# Mutating a minibinder against an Immunity protein 63 domain-containing protein

The target is an Immunity protein 63 domain-containing protein from Streptomycetaceae, and the sequence may cover just one domain. Its site spans helices, strands and loops, mixing hydrophobic and charged side chains.

Target sequence: MTDEERAATRGYLEDEMVRLGRLAGIAPGRLPGFTPRDGAYPFIEVGADGELRYLAYERGRKVLERVTHDPEDVLYWAFQDATFEAAGVWARSRPQDGEPFRVTLWRRQFALLHTLRPAWARRRRADLIASFRDPDDVRLVPELPPTAPPRS

Starting 91-residue minibinder: MTKEELLKLKDKLIEEYNKKLEEEGKEPDPEEVYKKIEKVVEKAGYIVAAKKFEGGMIIYLKPKNKDVNKDVVDIIFDIFDKYGGEIIPVQ

Predicted structure:
């Protein structure tokens, strides 16, 4: 991958993050950049081999690394993190009687992701379920929002 | 480390921290809780990182190998459910 191709990939990712962030009410500063930021803030690295890396460092130690050649995976990871944060803020301000905080959060996150890309809401739910060992935890995971007709 | 040992550490941490908060008249600080558990989580076989945000924390747990004790994820989740954190397991 040439320097021009890497720059175009960064530009595409940046433009898409701004566009999708606006749709979800997420400011650009809450989305990953392309240079390291200490404190476990994810950032994106576009390699010479076309490899895309989603990285985070804390105190000089790599604590997150996800690798792909598909920009859609990078966008998914960025918005998985950003919608989780937004959903957490939202859920704390709106506690639901008889519902655990994390369930309220997940329901909101699925709704945000569904607005951006329904496939991302499906992917997030599947990833969340796969992360649990206890069937009781799996049973708490909310259903996805209903599928709506496509919109132009 | 066994599930029972991890649960005992969780219960002890919660009890001690809540007592400290009562004695000092303070509200919980998720970053303080994270620092108390960071070493335990790493000894249990996870790489851990945390991003603080208003009202909580995002904690990334990456297993160092395939044989890590996944009960750590459940225990960390229980701790942060009380104090406004959330866990994102990573591979």
């Amino acid at each position: 991958m040439t320097d021009e191709e890497r720059a175009a990939t960064r530009g595409y990712l940046e433009d898409e993050m701004v566009r999708l962030g606006r749709l979800a009410g997420i400011a650009p500063g809450r989305l990953p950049g392309f240079t390291p930021r200490d404190g476990a803030y994810p950032f994106i690295e576009v390699g010479a081999d076309g490899e895309l890396r989603y990285l985070a460092y804390e105190r000089g130690r790599k604590v997150l690394e996800r690798v792909t050649h598909d920009p859609e995976d990078v966008l998914y990871w960025a918005f998985q993190d950003a919608t989780f944060e937004a959903a957490g803020v939202w859920a704390r301000s709106r506690p639901q009687d008889g519902e655990p905080f994390r369930v309220t959060l997940w329901r909101r996150q699925f709704a945000l992701l569904h607005t951006l890309r329904p496939a991302w809401a499906r992917r997030r739910r599947a990833d969340l379920i796969a992360s649990f060992r206890d069937p009781d935890d799996v049973r708490l995971v909310p259903e996805l929002p209903p599928t709506a007709p496509p919109r132009s | 480390m066994t599930k029972e040992e991890l649960l005992k550490l969780k219960d002890k941490l919660i009890e001690e921290y809540n007592k400290k908060l009562e004695e000092e008249g303070k509200e919980p600080d998720p970053e303080e809780v994270y620092k108390k558990i960071e070493k335990v989580v790493e000894k249990a076989g996870y790489i851990v990182a945390a991003k603080k945000f208003e009202g909580g924390m995002i904690i990334y747990l990456k297993p160092k190998n395939k044989d890590v004790n996944k009960d750590v994820v459940d225990i960390i989740f229980d701790i942060f459910d009380k104090y406004g954190g959330e866990i994102i397991p990573v591979q």

All structures and binding effects here are predictions from assessing modelled interfaces, not measurements. Each trial mutates the best design so far, called the incumbent.

## Trial 1

What does F53Y/G55D do to the binder's first strand and adjoining loop?

Prediction: The pair is predicted to be harmless but no improvement, so the incumbent stays. Binder Phe53 rests against target Glu85, Gly88 and Val89. In a shifted pose, Tyr53 hydrogen-bonds to Glu85 and meets target Arg30, which binder Asp55 grazes. Lost packing on target Val63 and Phe84 may offset this.

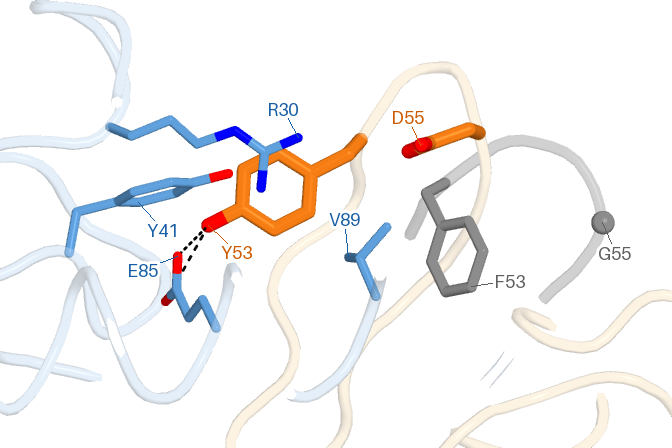
F53Y/G55D near target Arg30, Tyr41, Glu85 and Val89, with the old binder overlaid on the new pose; old side chains are gray, new ones orange and target residues blue. In every panel, a dashed line is a polar contact in that particular model; the text counts only contacts that most of the models share.

## Trial 2

How does E42W/F53W/F77M/P89S fare?

Prediction: It scores below the incumbent, and no reliable pose emerges. The mutations replace binder Glu42, which pairs with target Arg61, enlarge binder Phe53, and remove binder Phe77's ring from target Arg102 and Trp106. Any of these could matter.

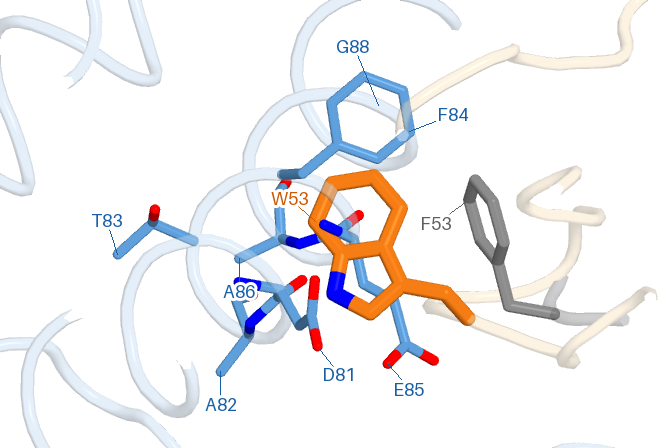
F53W, overlaid on the earlier pose, near target Phe84, Glu85 and Gly88.

## Trial 3

What happens with the aromatic set I58W/K62Y/E86Y?

Prediction: It comes out level, and the incumbent stays. On the binder's second strand, Trp58 trades isoleucine's contact with target Phe84 for Glu85, Gly88 and Val89, while Tyr62 hydrogen-bonds to target Ala40's backbone. Binder loop residue Tyr86 newly reaches target Arg92 and Phe101. The pose shifts and binder Lys51 loses its salt bridge to target Glu85, perhaps cancelling the gains.

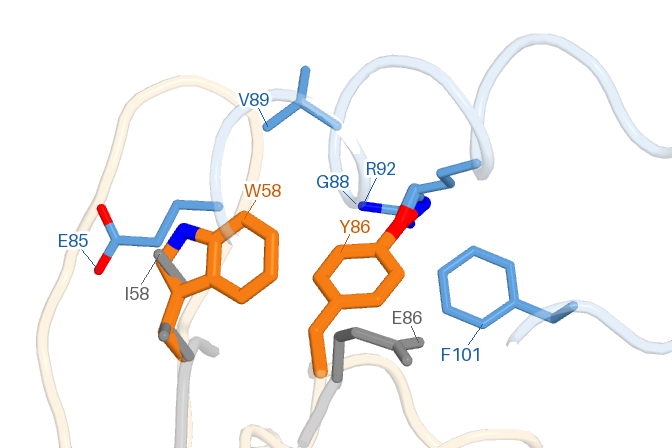
I58W/E86Y near target Glu85, Val89, Arg92 and Phe101, with the old binder overlaid on the new pose.

## Trial 4

What is the effect of V48K/A49M/D74H/Q91R?

Prediction: The set is predicted to be harmful, and the model cannot place it confidently. On the binder's first strand, Ala49 sits against target Val63 and Val48 lies near target Arg61. Methionine might crowd the former and lysine repel the latter, though neither is tested alone.

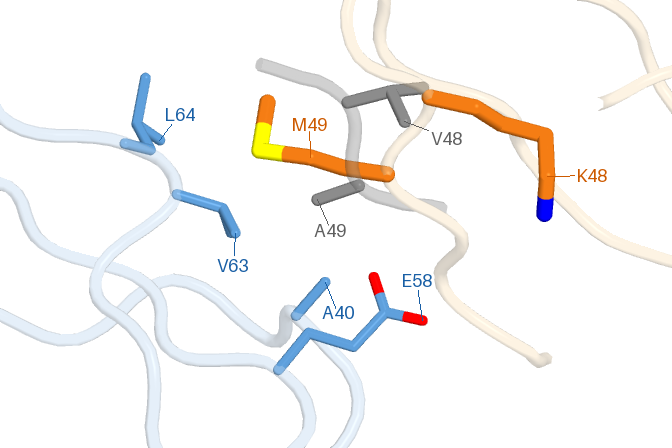
A49M/V48K near target Ala40, Glu58, Val63 and Leu64.

## Trial 5

Where does Y34F/I58G/F77L leave the design?

Prediction: It comes out behind in the prediction, with an uncertain pose. Glycine removes binder Ile58's packing on target Phe84 and may weaken the strand. Leucine replaces binder Phe77's ring beside target Arg102 and Trp106, where a flat aromatic face may fit better.

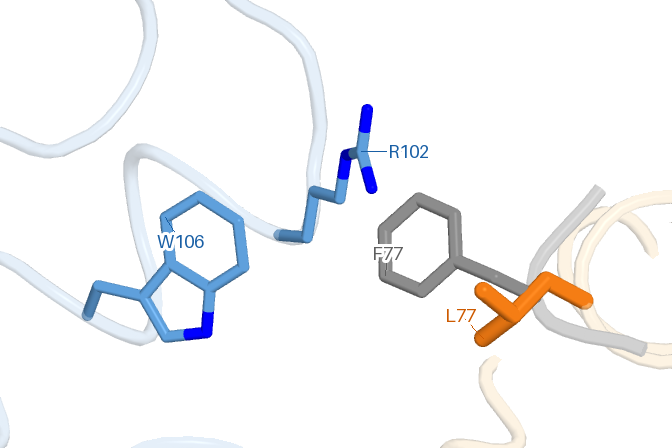
F77L near target Arg102 and Trp106.

## Trial 6

What follows from I47E/E86P?

Prediction: The variant scores above the incumbent and replaces it. Binder strand position 47 gives up packing on target Val63 for a salt bridge with target Arg61, taking over from binder Glu42. Binder Pro86 lightly touches target Phe84, Gly88, Arg92, Phe101 and Leu105, where glutamate had no lasting contact. Proline plausibly suits this largely nonpolar patch and stiffens the loop.

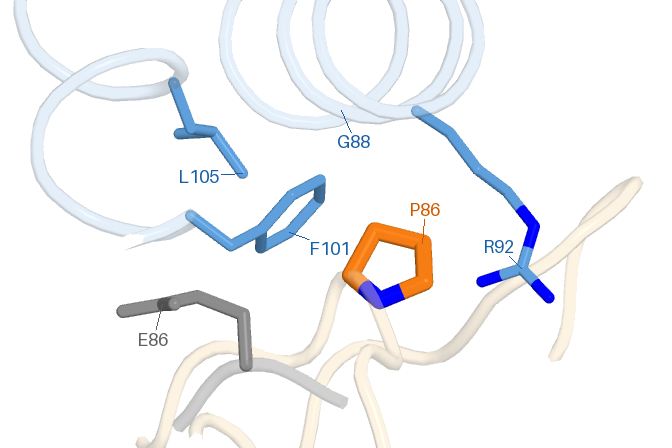
E86P near target Gly88, Arg92, Phe101 and Leu105, with the old binder overlaid on the new pose.

## Trial 7

How does V48I/D74K compare?

Prediction: It is expected to be a weaker binder. On the binder's third helix, Lys74 replaces a like-charge encounter with target Asp137 by salt bridges to Asp134 and Asp137. Binder Ile48 remains peripheral. Binder Lys62 loses a hydrogen bond to the target backbone, but the contacts do not clearly explain the loss. Exposed salt bridges may repay little of the cost of shedding water.

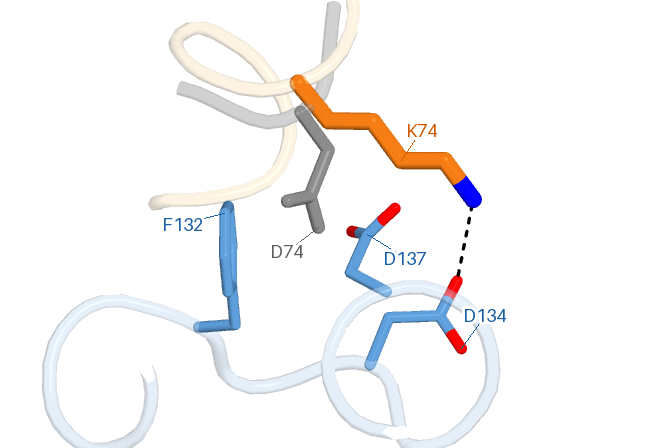
D74K near target Phe132, Asp134 and Asp137.

## Trial 8

What does E47D/I58M change in the binder's strands?

Prediction: The predicted result is about the same, so the incumbent stays. The shorter binder Asp47 only brushes target Arg61, losing the salt bridge. Binder Met58 adds target Asp81 to its contacts with Phe84 and Glu85. The effects may cancel, or both may be small.

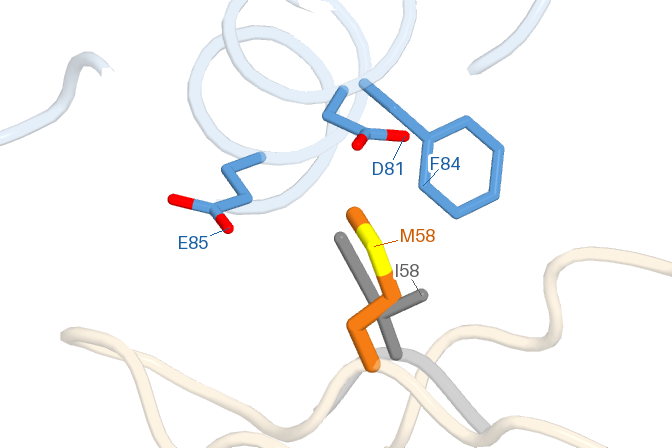
I58M near target Asp81, Phe84 and Glu85.

## Trial 9

What comes of D71N/D81F/P86E/Q91R?

Prediction: This is a large predicted loss, without a dependable pose. Binder Asp81, on the third helix, can no longer supply its salt bridge to target Arg102, and binder position 86 becomes charged again. The starting design already had Glu86, so that reversion seems unlikely to explain everything.

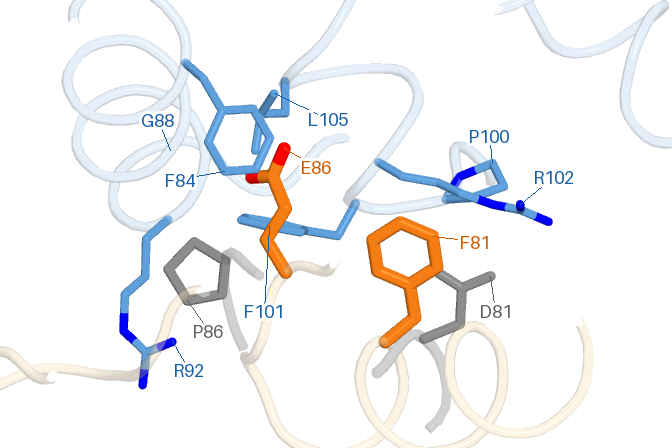
D81F/P86E, overlaid on the earlier pose, near target Phe84, Arg92, Phe101 and Arg102.

## Trial 10

How does the polar pair F53S/G55N perform?

Prediction: It scores below the incumbent, and its placement is unresolved. Serine is probably too small to reproduce binder Phe53's packing on target Glu85 and Val89. Replacing binder Gly55 could also affect the loop, although aspartate was tolerated there alongside Tyr53.

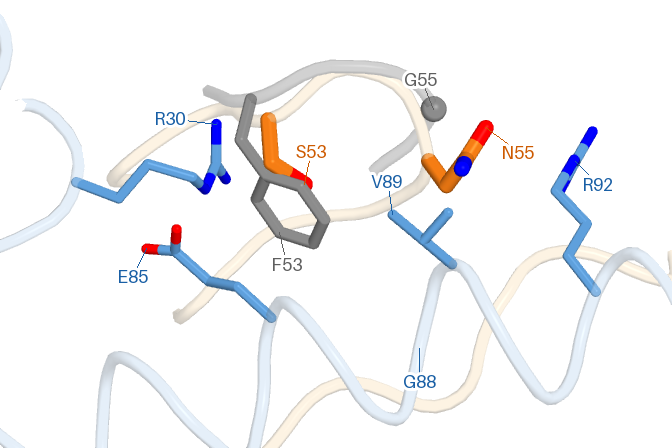
F53S/G55N, overlaid on the earlier pose, near target Glu85, Val89 and Arg92.

## Trial 11

What does K35E/V68A/G84K/I88E bring?

Prediction: The set is predicted to be helpful and becomes the incumbent. On the binder's third strand, Glu88 keeps isoleucine's packing on target Phe84 and adds a salt bridge to target Arg124. Binder Lys84 retains glycine's backbone hydrogen bond to target Arg92 and now lies against target Phe101. Both long side chains can pack while leaving their charged tips free, which may explain the gain. Binder positions 35 and 68 make no lasting contact.

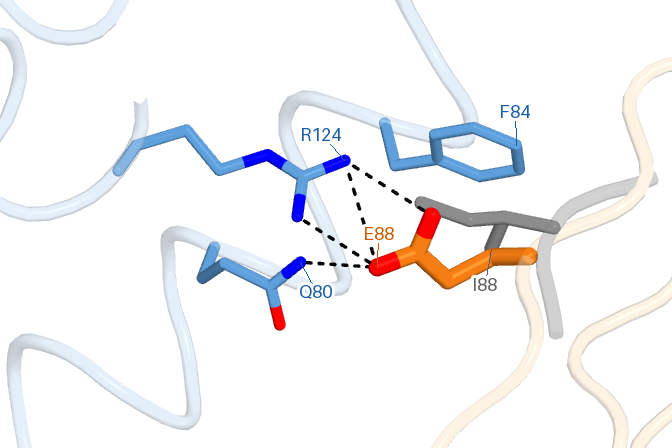
I88E near target Gln80, Phe84 and Arg124.

## Trial 12

What is the outcome of K51L/F53W/P86N?

Prediction: It falls far behind in the prediction, with no trustworthy pose. Leucine cannot keep binder Lys51's salt bridge to target Glu85, tryptophan may crowd target Phe84 and Glu85, and asparagine replaces binder Pro86, by now nestled among target Phe84, Phe101 and Leu105. Their separate effects are unknown.

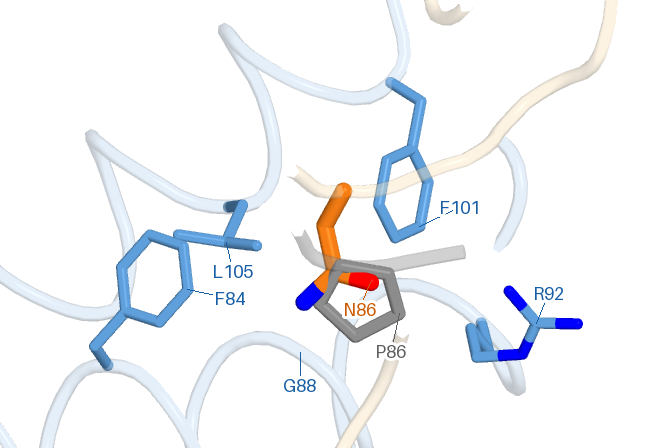
P86N near target Phe84, Gly88, Arg92, Phe101 and Leu105.

## Trial 13

What happens at the interface's margins with V48A/E54R/V73A/V90A?

Prediction: The variant is expected to be a much weaker binder. These binder positions only skim the target, and Arg54 grazes target Val89 just as glutamate did. The contacts do not explain the drop; trimming the valines might undermine the binder's own strands and helix.

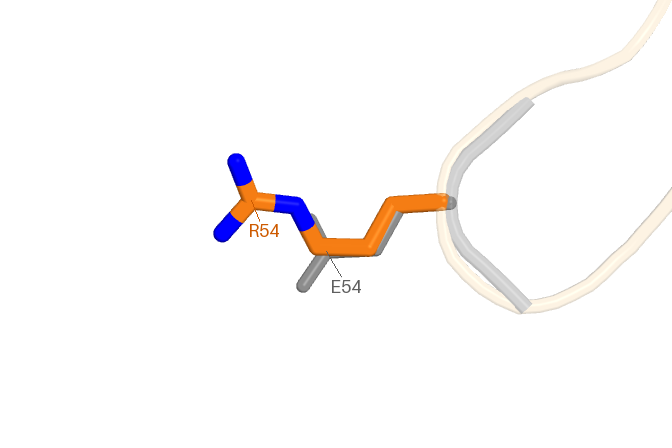
E54R, with no target residue close enough to be drawn.

## Trial 14

How does D67K/I87V/P89I turn out?

Prediction: It comes out ahead in the prediction and is carried forward. Binder loop position 67 and strand position 89 have no stable target contact, and Val87 brushes target Phe84 as isoleucine did. Elsewhere, binder Ala50 gains a backbone hydrogen bond to target Glu58 and binder Ile58 packs on Phe84, while binder Phe80 loses its packing. The benefit may be indirect, perhaps from a more regular third strand without proline.

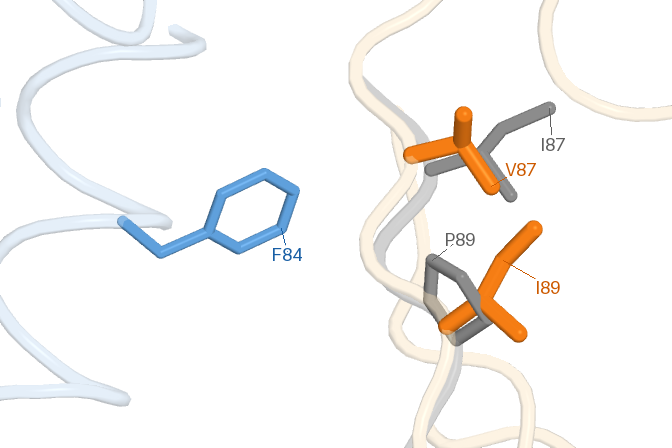
I87V/P89I near target Phe84.

## Trial 15

What results from the smaller side chains of I58T/E88D?

Prediction: This is a predicted gain, making it the incumbent. Binder Asp88 keeps its contacts with target Phe84 and Arg124 and adds a hydrogen bond to target Gln80, despite approaching target Asp81. Binder Thr58 gives up most of isoleucine's packing. Meanwhile, binder Lys3 pairs with target Asp134, and binder Asp74 engages target Phe132 and Arg133's backbone, though binder Asp71 loses its bridge to Arg133. The smaller residues may let the binder seat differently.

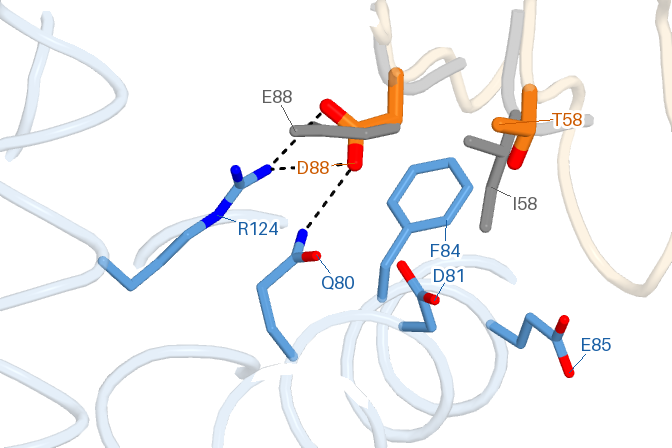
E88D/I58T near target Gln80, Asp81, Phe84, Glu85 and Arg124.

## Trial 16

What does K52V/G55K do?

Prediction: It scores far below the incumbent. Binder strand position 52 still only grazes target Tyr41, but loop residue Lys55 presses a positive charge against target Arg92, where glycine had no lasting contact. Repulsion may disturb the fit, as binder Lys3 and Asp74 lose their recently gained contacts.

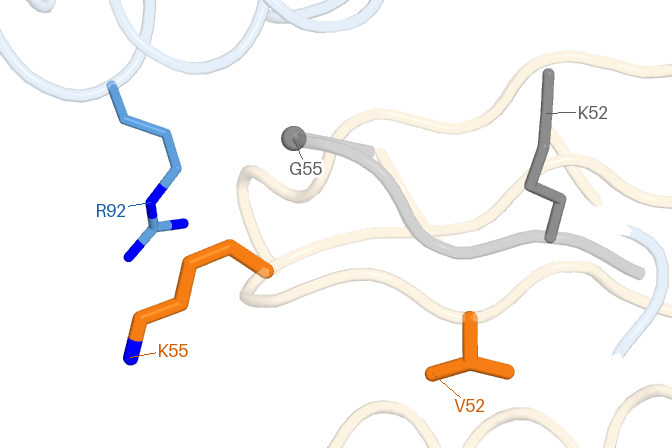
G55K/K52V near target Arg92, with the old binder overlaid on the new pose.

## What does this target want from a binder?

The best design comes from trial 15 and combines the mutations of trials 6, 11, 14 and 15. It scores far above the start, with a confidently modelled interface.

Final sequence: MTKEELLKLKDKLIEEYNKKLEEEGKEPDPEEVYEKIEKVVEKAGYEVAAKKFEGGMTIYLKPKNKKANKDVVDIIFDIFDKYKGPVDIVQ

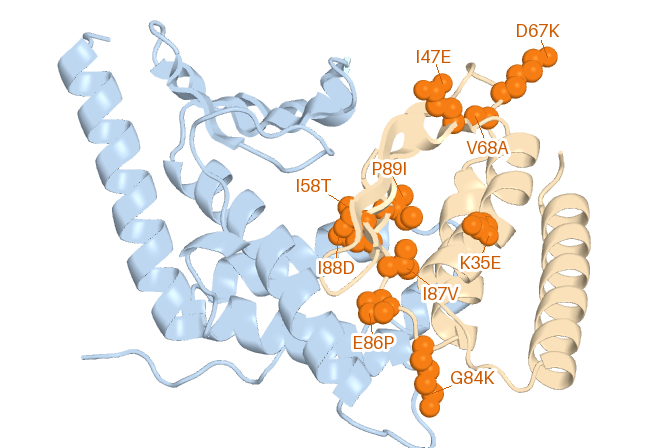
The final complex, with the target pale blue, the binder pale orange and side chains that differ from the start as orange spheres.

The predictions favor acidic side chains facing the target's arginines: binder Glu47 at Arg61, Asp78 and Asp81 at Arg102, and Asp88 at Arg124. They also favor close nonpolar packing, with binder Pro86 in the target's Phe84, Phe101 and Leu105 patch and the stem of binder Lys84 beside it. Aromatic binder Phe77 meets target Trp106 and Phe132, while binder Tyr60 and small Ala49 cover target Val63. Binder Asp74 hydrogen-bonds to the backbone of target Arg133 and Asp134, with binder Lys3 and Lys70 engaging the same loop.

The predictions disfavor variants with lysine at binder position 55 or 74, tryptophan or serine at 53, a nonaromatic residue at 77, or several valines trimmed to alanine. Because every trial combines mutations, these are cautions about combinations rather than verdicts on single residues.